A tryptophan in a loop, just after a glycine, is the most distinctive residue of this site on flavoredoxin from Bacillota. Nearby, a helix presents two lysines, a valine and a threonine. The binder is a 72-residue minibinder with three helices. All structures here are predicted, and each reported effect rests on a model's score for the interface rather than on a measurement.

Target sequence: MALNYTENLEKGIELLQKRGAFLTVKDEDRLNTMTIGWGSVGFQWRIPVFAVLVRKSRYTHNLIENATEFTISIPFEEELKKSLVFCGTKSGRDFDKFQECDLKTEGGKEVSTPVIANCGLIYECKIIYKQDMDPSLLDEDLDKNCYPDKDYHTMYFGKIVACYMNK

Starting binder: HSEEELEKLLELAEELLAATKEVKKKRKHPDFEIIIEMLEEVLDKLDKGTATDETFKLFDEAYSMFIQAANQ

Co-folded model of the target and the binder:
Amino acid sequence: MALNYTENLEKGIELLQKRGAFLTVKDEDRLNTMTIGWGSVGFQWRIPVFAVLVRKSRYTHNLIENATEFTISIPFEEELKKSLVFCGTKSGRDFDKFQECDLKTEGGKEVSTPVIANCGLIYECKIIYKQDMDPSLLDEDLDKNCYPDKDYHTMYFGKIVACYMNK
Amino acid sequence: HSEEELEKLLELAEELLAATKEVKKKRKHPDFEIIIEMLEEVLDKLDKGTATDETFKLFDEAYSMFIQAANQ
């Protein structure tokens, strides 16, 4: 079947913005998840793309630099709000977030990186491009407001290879 | 609002307040003080037994501000 990468996108973006989502990444030996509140879904390079941002200081940055995939799991229900607070506050360097939050994972349909169970909307992505943010190109007010500590993001662009509602 | 809903709000508000204070130690962001004040108001309303729909909305706003300030 053709990939419907815009299915439930309006609700997905609303919940990403207001409640957060799980960005899940693995490398050869490690699996981690972190809470994100920013991202974009679009169409570029003639493919559907999910773009995420990860600050250079985050433990996840180390993992995603060695990864080829990521997944986005967006909870539609409220029961994961506490887990989103924990996964956004604590570092995978110091905690096994899956054990601490009793987060259940499920296998992906197209990628080997797991997804978070009980999330309504899932994106599975293959990393196709990355770009370190160049502060000299950033709007001055955004730099001041979003990067007062000069901890800039790297942008990661993922080809969306699966997008579906999950139970 | 049921007692169960109020207890869940209390638990989550206390956790979010602690998380905000923890992150504030590591990062500067003008919203952290605002989030703390909003959550202290939520907790005050819960302690006094005067929480309303507006109290739940205030919490939801503080939560969304936390996601945006602390997790990006």

At the start, the binder's helix 1 lies along the target's Lys81 to Lys90, while its helix 3 and tail run from Lys81 toward Trp38. Each step applies several mutations to the baseline, the best design so far.

## Step 1

L12D/K26S/Y63L/N71T is computed to be unfavorable. The binder's Tyr63 covers the target's Arg19, Lys81 and Val85 and hydrogen bonds to the Lys81 backbone, whereas leucine reaches only Lys81. Asp12 trades packing for a salt bridge to that lysine, but the binder's Asp60 loses its own. Lost packing may outweigh Thr71's new backbone hydrogen bond to the target's Arg58.

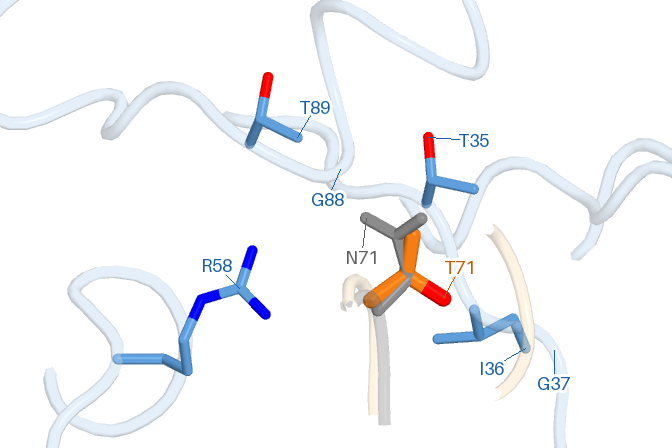
N71T near the target's Thr35, Arg58 and Gly88, with the old side chain gray, the new one orange and target residues blue. The close-ups each come from a single predicted structure, whose polar contacts are dashed; only those that persist from model to model count as bonds in the text.

## Step 2

By the score, E11Y/L16Y/Y63F is far inferior to the baseline. The binder's Tyr11 replaces a salt bridge to the target's Lys82 with a hydrogen bond and packing. Tyr16 hydrogen bonds to the target's Lys81 backbone, as Tyr63 did before losing its hydroxyl. Two new rings may crowd helix 1, where Glu15 and Ala19 lose their target contacts.

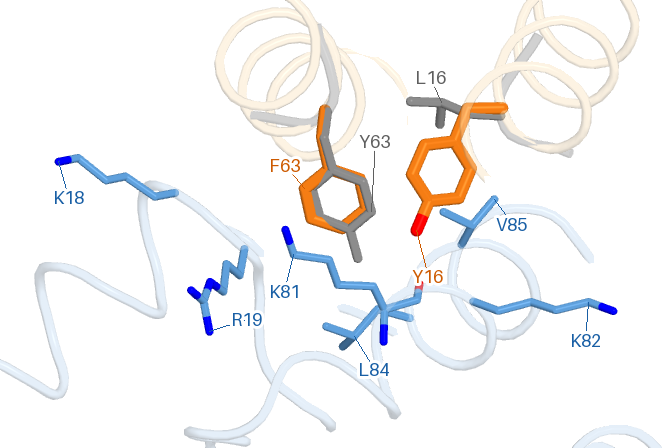
Y63F and L16Y beside the target's Arg19, Lys81 and Val85.

## Step 3

E11G/A19Y/S64D/Q68S is computed to be strongly unfavorable. The model cannot place this binder reliably, so there are no new contacts to read. Serine is probably too short for Gln68's hydrogen bonds to the target's Gln17, Gly37 and Trp38, and tyrosine may not fit where Ala19 meets the target's Thr89.

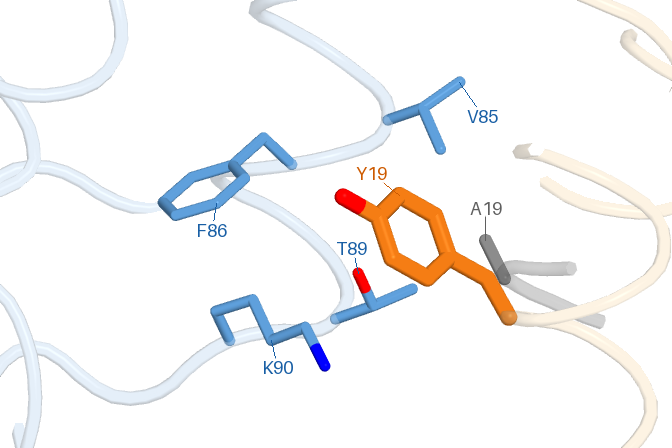
A19Y near the target's Val85 and Thr89.

## Step 4

The combination V23T/S64R/N71F is inferior by the score. The binder's Phe71 keeps asparagine's contacts with the target's Thr35 and Gly88 and adds Leu84 and Val85. Arg64, however, loses serine's hydrogen bond to the target's Lys18 backbone and brings positive charge to an already basic patch. Thr23 changes little. Here, wider packing does not make a better design.

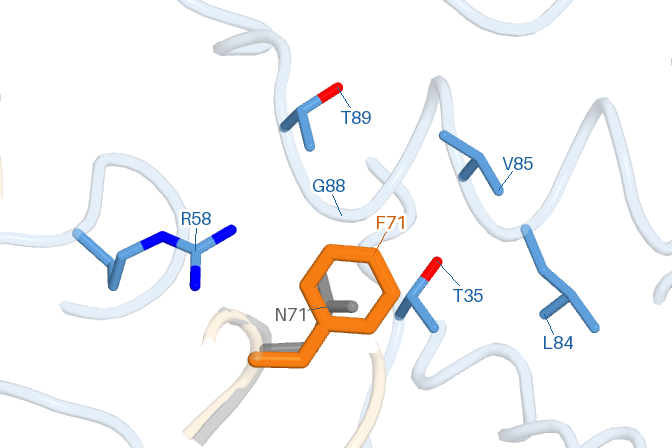
N71F among the target's Thr35, Leu84, Val85 and Gly88.

## Step 5

A large unfavorable effect is computed for L12Q/N71Y/Q72F. The binder's Gln72 hydrogen bonds to the target's Gly37 through its side chain, and to Arg55 and His153 through its backbone. Phe72 makes none of these bonds and shifts toward Thr35 and Gly88, while Tyr71 only grazes Arg55, suggesting a displaced tail. Gln12 also gives up leucine's packing on the target's Lys81 and Lys82.

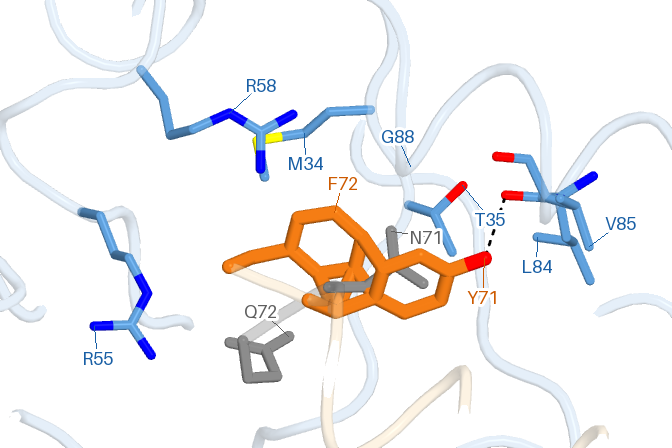
Q72F and N71Y near the target's Thr35, Arg55 and Gly88.

## Step 6

L12S/E15Q/S64D/Q68V scores as far inferior. The binder's Val68 has no side-chain amide, so the hydrogen bonds to the target's Gln17, Gly37 and Trp38 disappear. Asp64 and Ser12 keep only faint contact with the target's Lys18 and Lys82, respectively. Gln15 gains a hydrogen bond to the Lys82 backbone, apparently too little to compensate.

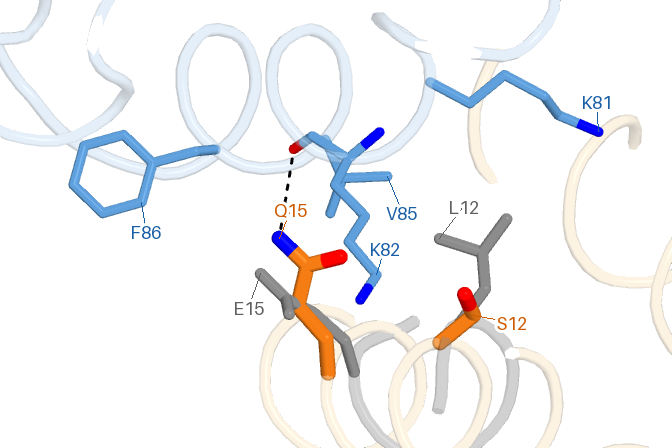
E15Q and L12S beside the target's Lys81, Lys82 and Val85.

## Step 7

E15T/K28R/F59E/N71V is computed to be favorable and becomes the baseline. Where Lys28 only brushed the target, the binder's Arg28 forms a salt bridge with Asp149 and a hydrogen bond to the Pro148 backbone. Glu59 replaces an unengaged phenylalanine and pairs with the target's Lys81. Val71 retains contact with the target's Thr35 and Gly88, adding Ile36 and a backbone hydrogen bond to Arg58, while Thr15 makes only light contact.

The new charge pairs are a plausible source of the gain, although no mutation is tested alone.

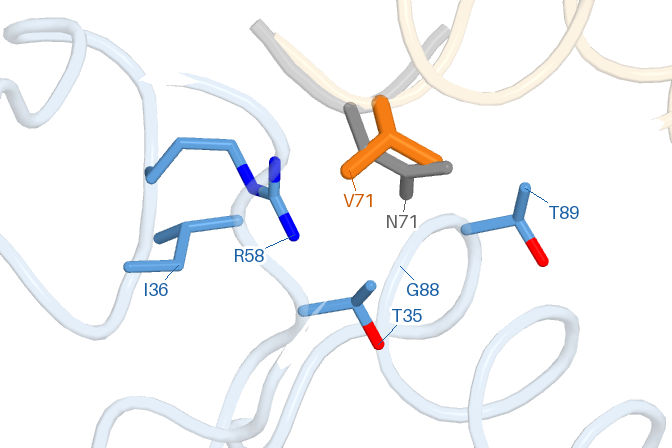
N71V against the target's Thr35, Ile36, Arg58 and Gly88.

## Step 8

With E11S/L16A/P30K, the design is superior by the score, and these mutations join the baseline. The binder's Ser11 hydrogen bonds to the target's Lys82 in place of a salt bridge. Ala16, like leucine before it, hardly meets the target's Val85, and Lys30 just reaches Asn145. These contacts do not clearly explain the gain. Smaller side chains may help the binder settle, since its Leu12 regains the target's Lys82 and its Gln72 adds a hydrogen bond to the Leu53 backbone.

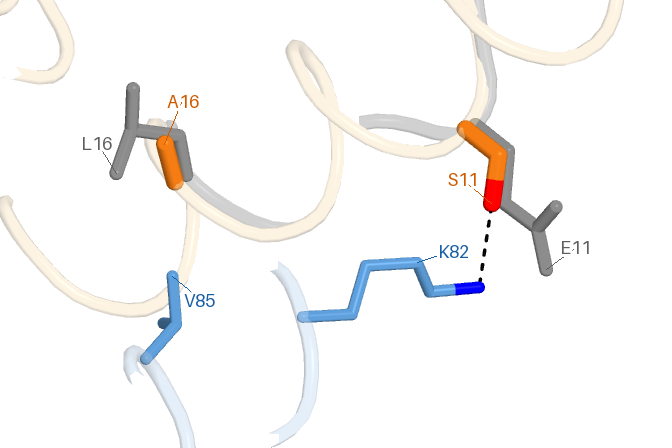
E11S and L16A facing the target's Lys82 and Val85.

## Step 9

S11D/T15E/Y63F is computed to be roughly neutral, so the baseline stays. The binder's Asp11 loses the hydrogen bond to the target's Lys82, while Glu15 adds packing there. Phe63 covers the target's Arg19, Lys81 and Val85 as tyrosine does, without the bond to the Lys81 backbone. The ring seems to matter more than the hydroxyl.

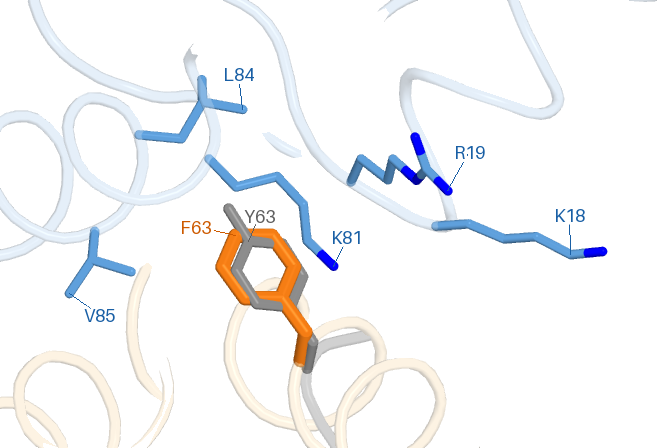
Y63F against the target's Arg19, Lys81 and Val85.

## Step 10

The score barely distinguishes E59F/Y63F/A70G from the baseline, which is retained. The binder's Phe59 gives up the salt bridge to the target's Lys81, Phe63 preserves the ring contacts, and Gly70 stays in marginal contact with the target's Gly88. Glu59 thus appears dispensable, perhaps because the binder's Asp60 pairs with the same lysine.

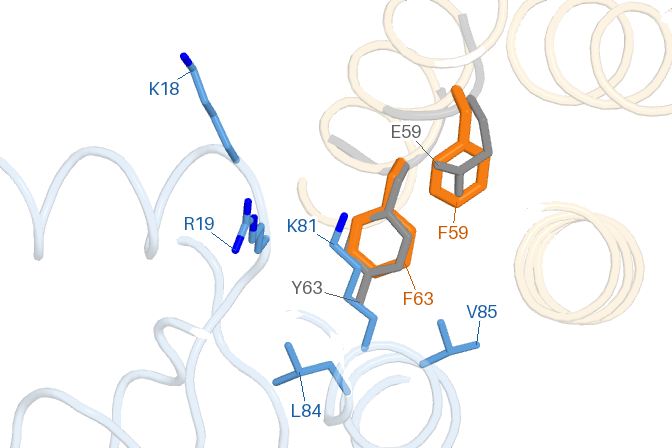
Y63F and E59F around the target's Lys81, with Arg19 and Val85 nearby.

## Step 11

L12W/R28Y/Y63W/I67Y is computed to be highly unfavorable. The binder's Tyr28 loses all of arginine's contacts with the target's Pro148 and Asp149, and Trp63 no longer reaches Arg19. Trp12 and Tyr67 both touch more of the target, with Tyr67 hydrogen bonding to the Ile36 and Gly37 backbones. The added bulk may disturb the fit, as the binder's Asp60 also loses its salt bridge.

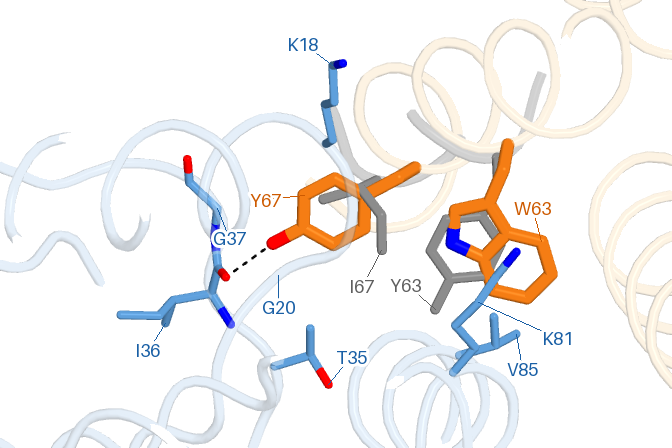
I67Y and Y63W near the target's Ile36, Gly37, Lys81 and Val85.

## Step 12

R27Q/H29N/K57A/Y63F is level with the baseline by the score and is not carried forward. The binder's Gln27 removes a positive charge near the target's Arg55, with no evident net benefit. Asn29 and Ala57 replace residues with little or no target contact, and Phe63 packs as tyrosine does.

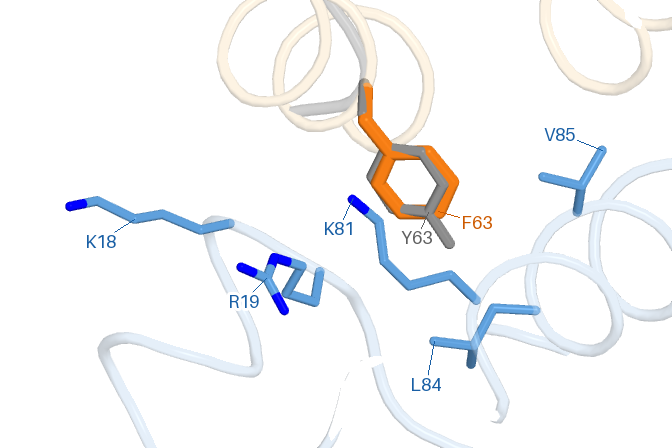
Y63F beside the target's Arg19, Lys81 and Val85.

## Step 13

For R28I/Q68N/Q72L, the computed effect is strongly unfavorable. No reliable binding arrangement emerges, so any explanation comes from the old contacts. The binder's Ile28 cannot pair with the target's Asp149, and Leu72 lacks the amide that bonds to Gly37, Trp38 and Leu53. Asn68 keeps an amide but may be too short to bridge the target's Gln17 and Gly37.

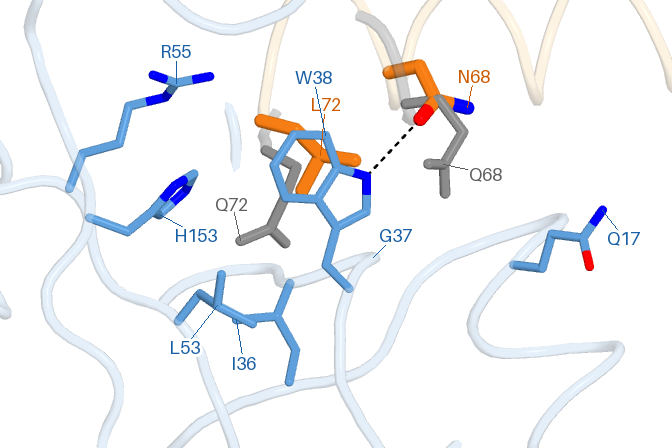
Q72L and Q68N with the target's Gln17, Gly37, Trp38 and His153.

## Step 14

I67L/Q68Y/V71E/Q72L is markedly inferior by the score. The binder's Tyr68 makes no lasting target contact, and Leu72 leaves the Trp38 loop for the target's Thr35 and Gly88. Leu67 still packs on the target's Arg19, and Glu71 gains a salt bridge to Arg55. That bridge apparently cannot replace the hydrogen bonds of both glutamines.

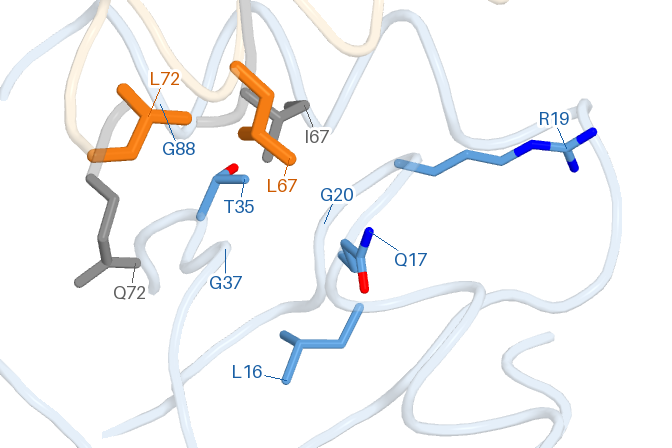
Q72L and I67L near the target's Arg19, Thr35 and Gly88.

## Step 15

A16L/E37S/Y63F has essentially no computed effect, leaving the baseline in place. The binder's Leu16 skims the target's Val85 as alanine does, and position 37, on helix 2, stays clear of the target. Phe63 adds the target's Leu84. As in steps 9, 10 and 12, the binder's Ser64 loses its hydrogen bond to the Lys18 backbone without a net penalty.

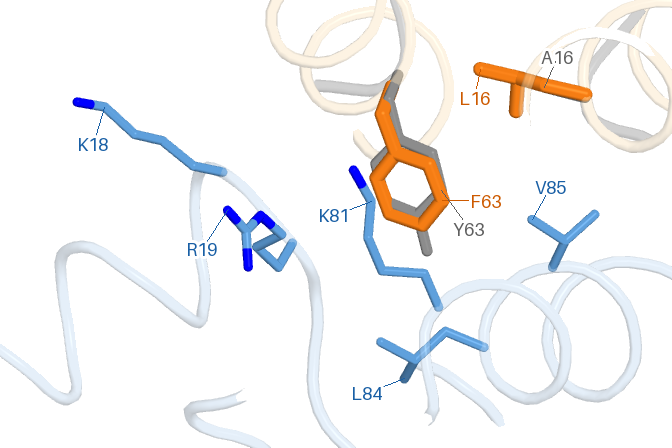
Y63F and A16L near the target's Lys81, Leu84 and Val85.

## Step 16

By the score, T15V/S64M/Q72E is comparable to the baseline and does not replace it. The binder's Glu72 keeps hydrogen bonds to the target's Gly37, Trp38, Arg55 and His153, though not Leu53. Glutamate shares glutamine's length and can accept hydrogen bonds, which may explain why it stays where leucine and phenylalanine do not. Val15 adds packing on the target's Lys82, and Met64 rests on Lys18 without a hydrogen bond.

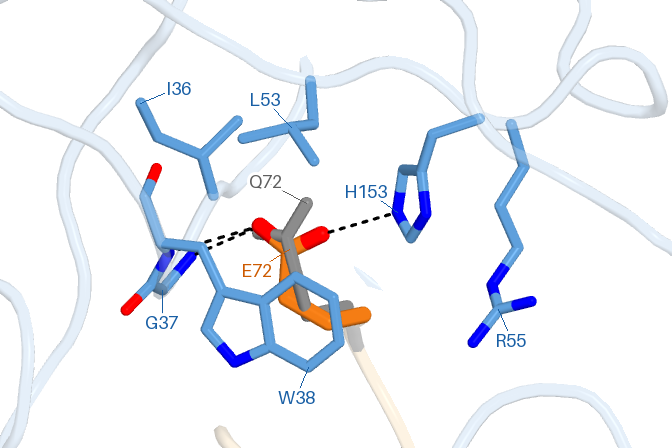
Q72E among the target's Gly37, Trp38, Arg55 and His153.

## What the predictions favor

The best design comes from step 8 and carries E11S/E15T/L16A/K28R/P30K/F59E/N71V.

Final binder: HSEEELEKLLSLAETALAATKEVKKKRRHKDFEIIIEMLEEVLDKLDKGTATDETFKLEDEAYSMFIQAAVQ

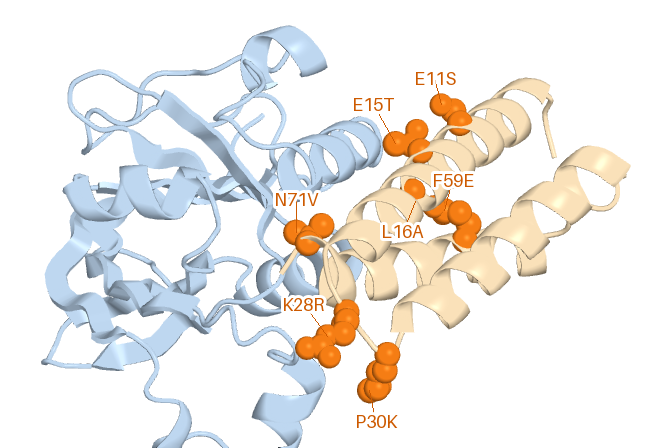
The final complex, with the target pale blue, the binder pale orange and side chains that differ from the start as orange spheres.

The predictions favor polar side chains with enough reach around the target's Gly37 and Trp38: glutamine at binder position 68, and glutamine or glutamate at 72. Every design that replaces Gln68, or puts a hydrophobic residue at 72, fares far worse, though always alongside other mutations. Between them, compact Val71 fits against the target's Thr35 and Gly88.

The target's Arg19, Lys81 and Val85 suit tyrosine or phenylalanine at binder position 63. The best design also has Leu12 against the target's Lys81 and Lys82, Asp60 paired with Lys81, Phe66 on Val85 and Thr89, and Ile67 on Arg19. Its Arg28 supplies a positive partner for the target's Asp149. Binder positions 15, 59 and 64 accept more variety.

The changes to avoid are those that strip the hydrogen bonds at binder positions 68 and 72, remove Arg28 or replace Leu12 with a polar residue. Large aromatics on the contact face of helix 1, or at 67 and 71, appear only in inferior designs, even when they touch more of the target.